Designing a minibinder against bacterial 7,8-dihydroneopterin aldolase

Target, 7,8-dihydroneopterin aldolase: MDWLLVKGLTTLSKVGCLPVEQRVPQPIEVDIALQLDLRDAAQTDSIKRALDYRQVCEVVRELLERNSYKLLETAAYDIAQQLLERFPQVQRVRVEVRKPHPPIPVPLQWAGVQVELSRHAAS

Starting binder: MTAAERLQQAKTESRNLLPNAQRLLRTLQRERDEVKQEFAETGDGEIRAINREEIAAYNHNIRGMQRIVARYKRIIAA

Predicted structure:
Amino acid sequence: MDWLLVKGLTTLSKVGCLPVEQRVPQPIEVDIALQLDLRDAAQTDSIKRALDYRQVCEVVRELLERNSYKLLETAAYDIAQQLLERFPQVQRVRVEVRKPHPPIPVPLQWAGVQVELSRHAAS
Amino acid sequence: MTAAERLQQAKTESRNLLPNAQRLLRTLQRERDEVKQEFAETGDGEIRAINREEIAAYNHNIRGMQRIVARYKRIIAA
């Protein structure tokens, strides 16, 4: 089964348990993998038969910009759920959400979560 | 893929991502400057304390975004 990939989507989002984190947005990076059959779009070379990755980016960006989240887990599962709801042809969604500059005194590249939802697991 | 091909791919990816990173950095800076102006104009002690906390958080997030921008620039220049 094929995958549509969106990598390195970066936006500003209010994430964290402190009151100031709910008021001041921070950089959040997102990777998305959507499992679906790409053969029909590929065989017809038709944008009408393809899942438009621009719509995927809009869903993710709107969620992260319009909502506040205390936990990265909540943001990641909300994104995954909304992608399954918006795009019925998608069978499985993998979402990775990252804080590239977490407020931790230990050097690290980022902190984040990766979640996966399947349409079968939801039934 | 060779090491040289991997570097060239990373350069291309960084060139594509840099403009959005710079835009987000400018957004954070603009929003922080708006809070700085409110801080300078208000006489309310509670509002000033909130604004000071917000400015500190913006400065932290700006430094994070600057690191992202610098990383893309370093890769492009490599």

None of these binders was made or tested, and every structure and binding effect described here is a prediction.

1. With Y to L at position 58, in the binder's second helix, the predicted affinity for the target fell. The tyrosine had lain against target V24 and P25, whereas leucine reached only V24. Binder E31 picked up P25, but binder A57 lost V24. The broad ring seemed to cover this nonpolar loop better than a smaller, branched side chain could. The starting design remained the current lead.

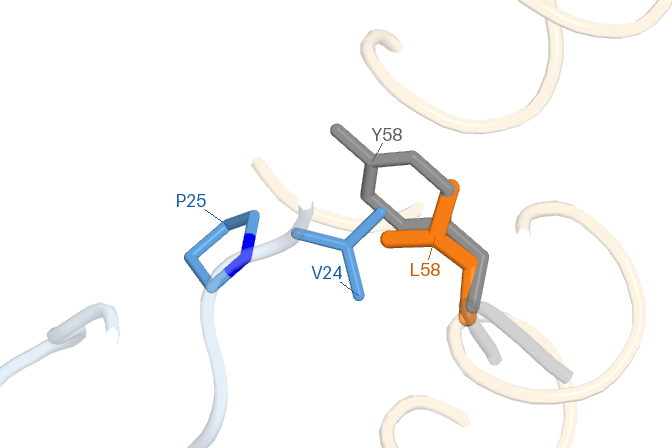
Y to L at position 58 beside target V24 and P25, with the old side chain gray, the new one orange and target residues blue. The close-ups each come from a single predicted structure, whose polar contacts are dashed; some don't hold up in repeat predictions, and the text doesn't count them.

2. Changing L to K at position 28, in the first helix, along with Y to V at position 58 was predicted to impair binding severely. The two original side chains had met at target P25, with L28 also touching target L12 and Y58 touching target V24. The candidate could not be placed reliably, so there were no new contacts to read. A charge beside a nonpolar patch and the loss of the ring were both plausible causes.

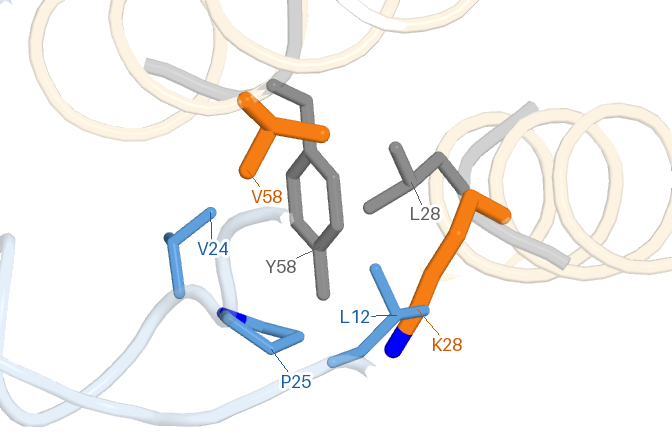
L to K at position 28 and Y to V at position 58, superimposed on the earlier design's pose, with target L12, V24 and P25.

3. According to the prediction, L to Q at position 24 together with A to N at position 57 made the binder far worse at holding the target. The contacts did not explain it. Glutamine kept the leucine's packing along the target strand at T10, T11 and L12 and added a hydrogen bond to the T10 backbone, while asparagine still met target V20 and V24. Burying two amides may have cost more in lost hydration than one bond repaid.

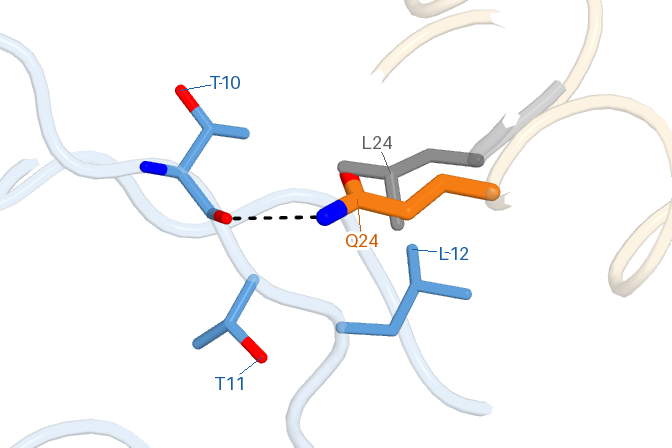
L to Q at position 24, with target T10, T11 and L12.

4. Once I to T at position 50 was made, the binder was expected to grip the target about as tightly as the current lead did. Both side chains, on the second helix, only grazed target R23, so size and polarity apparently mattered little at this edge. The change was not kept.

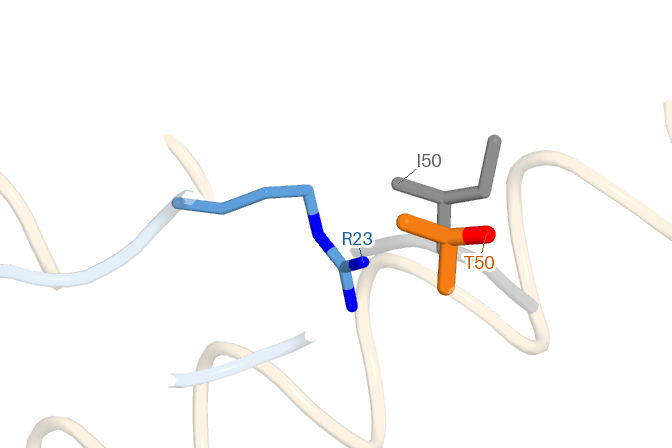
I to T at position 50, with target R23.

5. With L to A at position 24, the computed affinity dropped. Of the three target residues under the leucine, alanine kept L12 and gave up T10 and T11. Binder N20, a helical turn away, also lost its hydrogen bond to the target T10 backbone. I took this to mean that the leucine both covered the strand and helped seat the first helix against it.

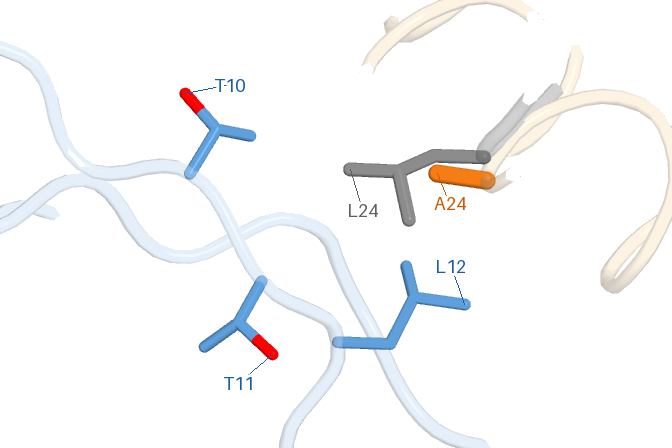
L to A at position 24, with target T10, T11 and L12.

6. Changing R to L at position 63 made no appreciable difference to predicted binding. The arginine, on the second helix, had no persistent partner on the target, and leucine merely brushed target H101. Presumably too little surface was buried for the added hydrophobicity to count, and the current lead stood.

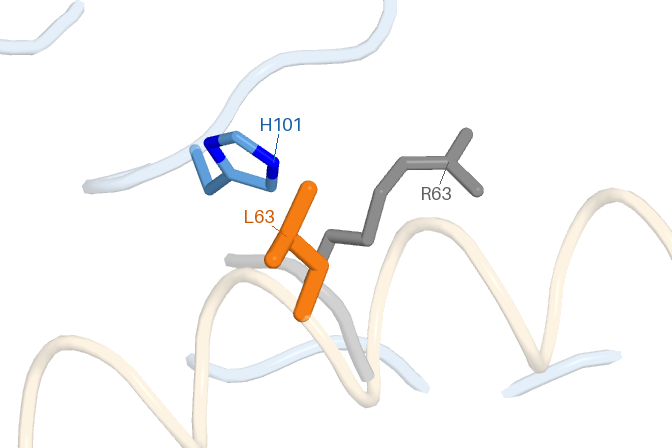
R to L at position 63, with target H101.

7. In the prediction, L to F at position 28 left the binder much worse at holding the target. Leucine had fitted against target L12 and P25, but with phenylalanine no trustworthy binding arrangement emerged. Since this was a single change and still nonpolar, shape was the likely problem, with a rigid ring too bulky for the space.

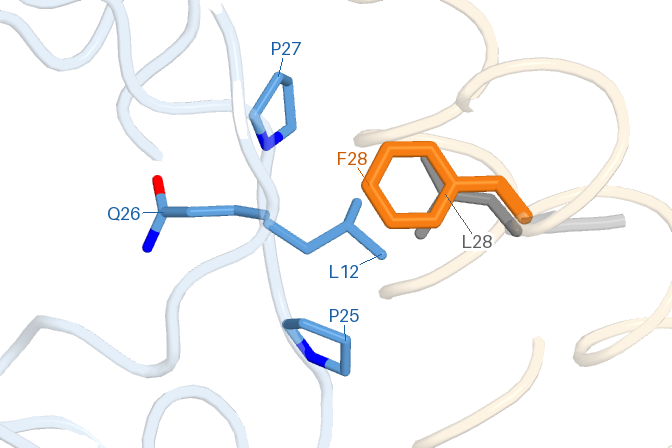
L to F at position 28, with target L12, P25, Q26 and P27.

8. Once L to Y at position 28 and E to Y at position 54 were made, the binder was expected to grip far more loosely than the current lead. Again there was no dependable model of the complex. The second change removed a glutamate that had formed a salt bridge with target R23 and packed against target V24. Given candidate 7, the ring at 28 could have been enough on its own, so this said little about 54.

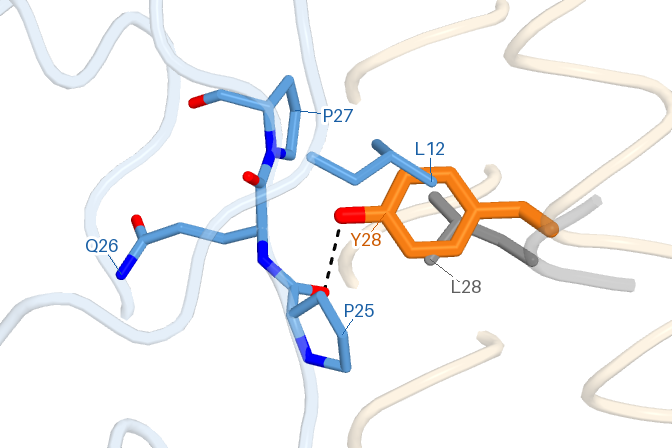
L to Y at position 28, with target L12, P25, Q26 and P27.

9. With L to M at position 17, the predicted affinity rose. In this part of the first helix, leucine had just skimmed target G8, and methionine skimmed both G8 and T10. A flexible side chain might settle more easily over the surface a glycine leaves open, but such faint contacts hardly accounted for the gain. This candidate became the current lead.

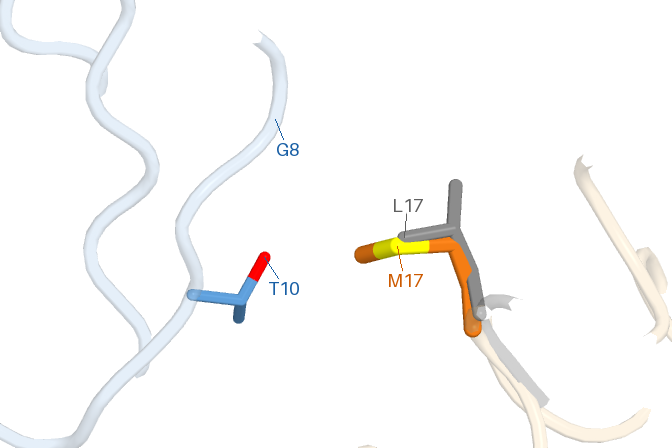
L to M at position 17, with target G8 and T10.

10. Changing K to R at position 36 and I to D at position 68 was predicted to improve binding. Neither residue at 36 made lasting contact with the target. On the second helix, I68 had packed against target P100, whereas aspartate hydrogen-bonded to target H101, and binder R67 lost its own bond to that histidine. Binder H60 gained a hydrogen bond to the target P102 backbone, and binder M17 now rested on target G8. A carboxylate is a natural partner for histidine, making D68 the easier explanation, but the two changes were never separated. Both went into the current lead.

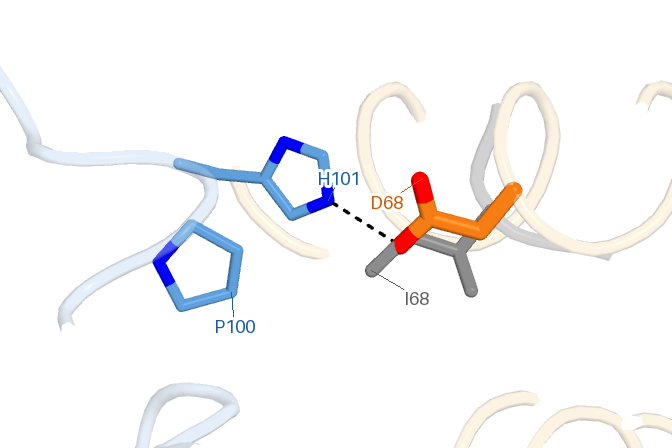
I to D at position 68, with target P100 and H101.

11. According to the prediction, L to V at position 28 combined with E to R at position 53 made the binder worse at holding the target. Valine preserved the contact with target L12, by then the leucine's only steady partner. E53 had packed against target V20 and formed a salt bridge with target R23, but arginine lost the bridge and scarcely reached V20. Binder N61 also came off target P27. I suspected the positive charge placed beside R23, though the pairing left that unproven.

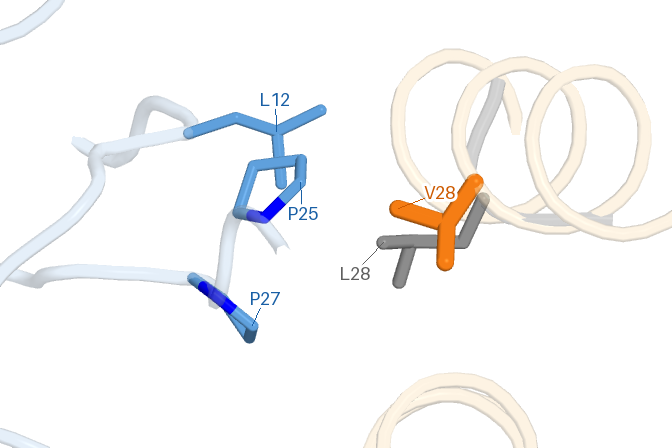
L to V at position 28, with target L12, P25 and P27.

12. Once L to P at position 24 and I to T at position 50 were made, the modelled grip was looser than that of the current lead. Proline, like alanine, touched only target L12. Binder N20 again lost its bond to the target T10 backbone and binder M17 left target G8, although binder L28 regained target P25. Threonine still only grazed target R23 and had been neutral alone. That pointed to the proline, which is short and can also distort a helix.

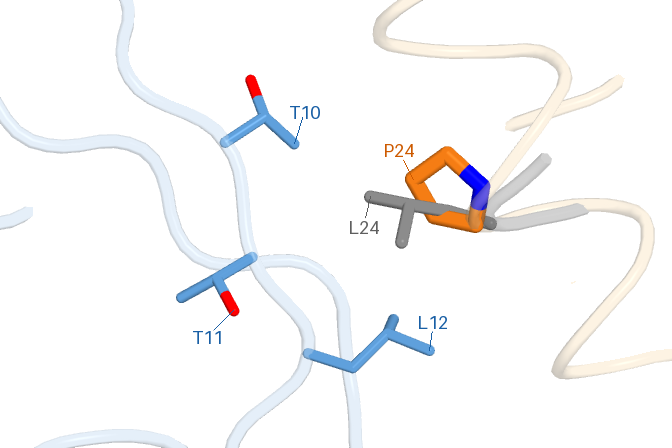
L to P at position 24, with target T10, T11 and L12.

13. With E to W at position 53 and A to N at position 57, the computed affinity fell. Tryptophan packed against target P19 as well as V20, but could not replace the salt bridge to target R23. Asparagine kept the alanine's contacts with target V20 and V24, putting a polar group against two valines. Either change could have been responsible, and the extra nonpolar contact did not make up the loss.

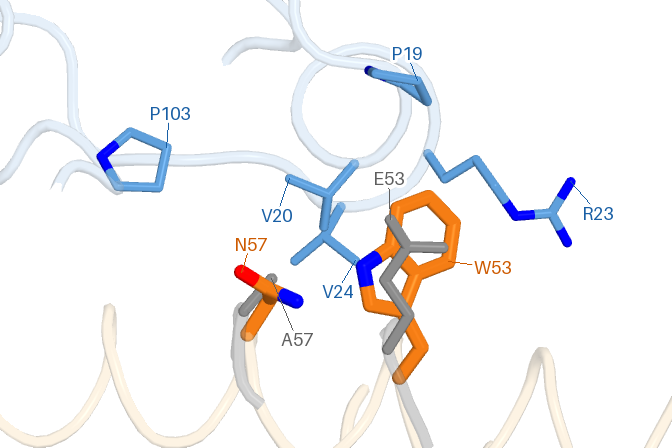
A to N at position 57 and E to W at position 53, with target P19, V20, R23, V24 and P103.

14. Changing T to V at position 27 was expected to leave binding about as it was. These side chains have nearly the same shape, and both packed from the first helix against target L12, suggesting that the hydroxyl contributed little. The current lead kept its threonine.

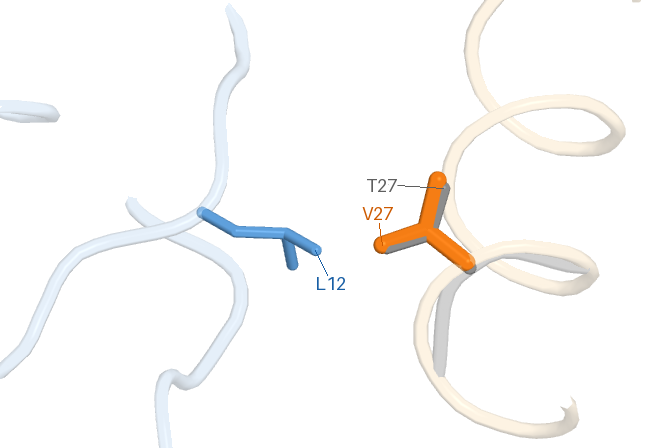
T to V at position 27, with target L12.

15. By the prediction, L to A at position 28 made the binder no better or worse at holding the target. Alanine only just reached target L12, and binder E53 and Y58 lost their packing on target V20 and P25, respectively. The change was not kept, but beside candidate 7 it suggested that this position tolerated a smaller side chain far more readily than a bulkier one.

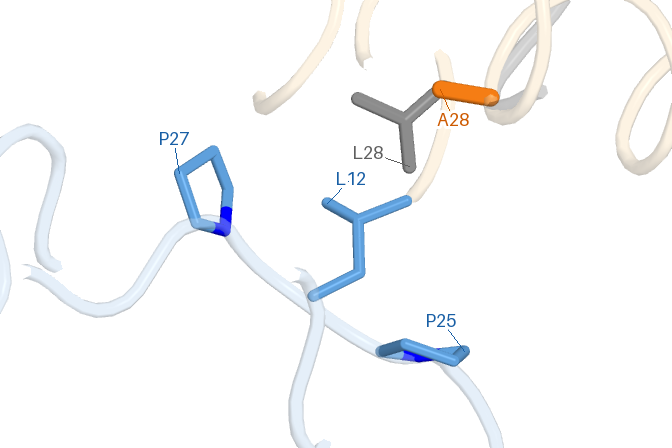
L to A at position 28, with target L12, P25 and P27.

16. Once E to F at position 31 and E to P at position 54 were made, the binder was expected to hold on more loosely than the current lead. From the first helix, phenylalanine packed against target P25, which the glutamate had barely met. Proline packed against target R23 but gave up the salt bridge and the contact with target V24. Binder E53 lost its bridge to R23 too, while the backbone of binder I50 gained a hydrogen bond to it. Losing both bridges, perhaps with a strained helix, seemed the likeliest cause, though neither change was tried alone.

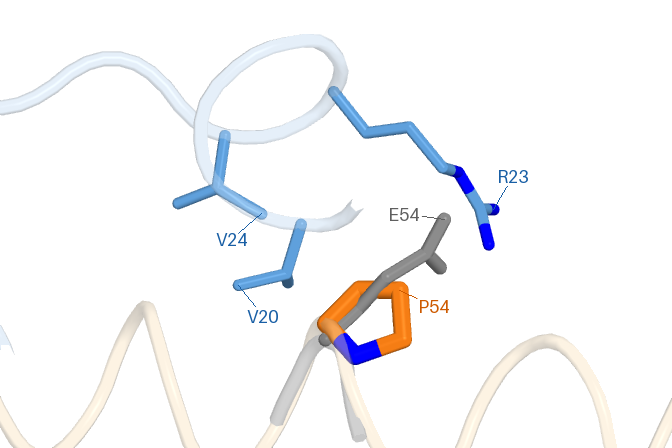
E to P at position 54, with target V20, R23 and V24.

17. With M to V at position 17, the predicted affinity stayed about where it was. Methionine had packed against target G8, whereas valine made no consistent contact. That packing therefore appeared dispensable, which argued against it as the reason for the gain in candidate 9. The current lead kept its methionine.

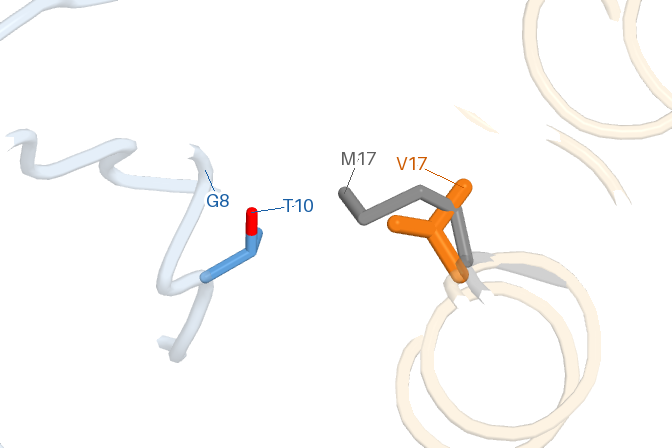
M to V at position 17, with target G8 and T10.

18. Changing M to T at position 65 had little predicted effect on binding. Methionine had packed from the second helix against target P27, while threonine only brushed P27 and target H101. Binder M17 and E53 also lost their packing on target G8 and V20, respectively. None of these contacts seemed essential, and the change was not carried forward.

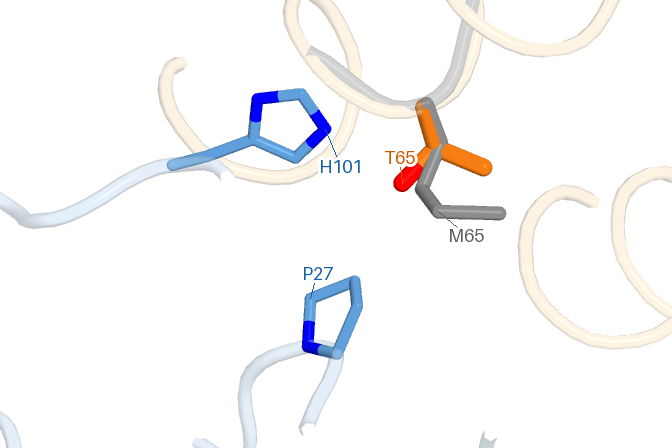
M to T at position 65, with target P27 and H101.

The best design overall was candidate 10, which carried L to M at position 17, K to R at position 36 and I to D at position 68. It was predicted to bind better than the starting design, with a confidently modelled interface.

Final binder: MTAAERLQQAKTESRNMLPNAQRLLRTLQRERDEVRQEFAETGDGEIRAINREEIAAYNHNIRGMQRDVARYKRIIAA

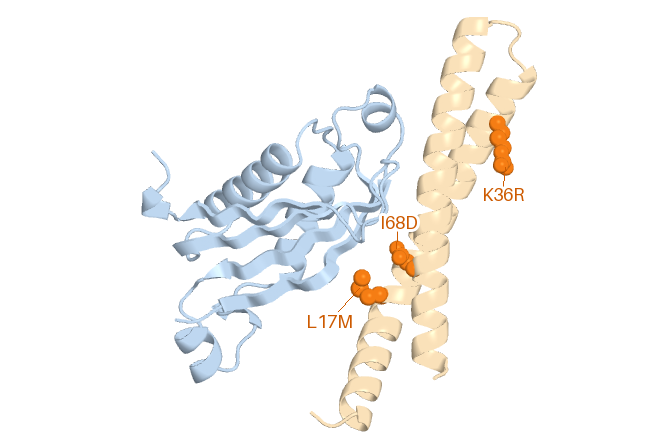
The whole final complex, with the target pale blue, the binder pale orange and the side chains that differ from the start as orange spheres.

For this target, the predictions favored a nonpolar core with polar partners around it. On the binder's first helix, they favored leucine at 24, long enough to span target T10 to L12, with binder N20 bonded to the strand's backbone. On the second, they favored tyrosine at 58 over target V24 and P25, a small alanine at 57 against target V20 and V24, and glutamates at 53 and 54 facing target R23. The evidence for 53, 54 and 57 came only from paired changes.

Further along, the favored design offered hydrogen-bonding groups to the target's loops. Binder H60 bonded to the backbone of target H101 and P102, binder D68 and the backbone of G64 to target H101, and binder N61 to the backbone of target P25. Of these, only 68 was varied, and only alongside 36. Methionine or valine appeared preferable to leucine at 17, for no clear structural reason, while positions 27, 50, 63 and 65 tolerated the one substitution tried at each.

The predictions argued most strongly against an aromatic ring at 28, where leucine or alanine sufficed, and also against shortening the side chains at 24 or 58. With less certainty, they disfavored lysine at 28, amides at 24 and 57, proline within either helix, and giving up the acidic partners of target R23.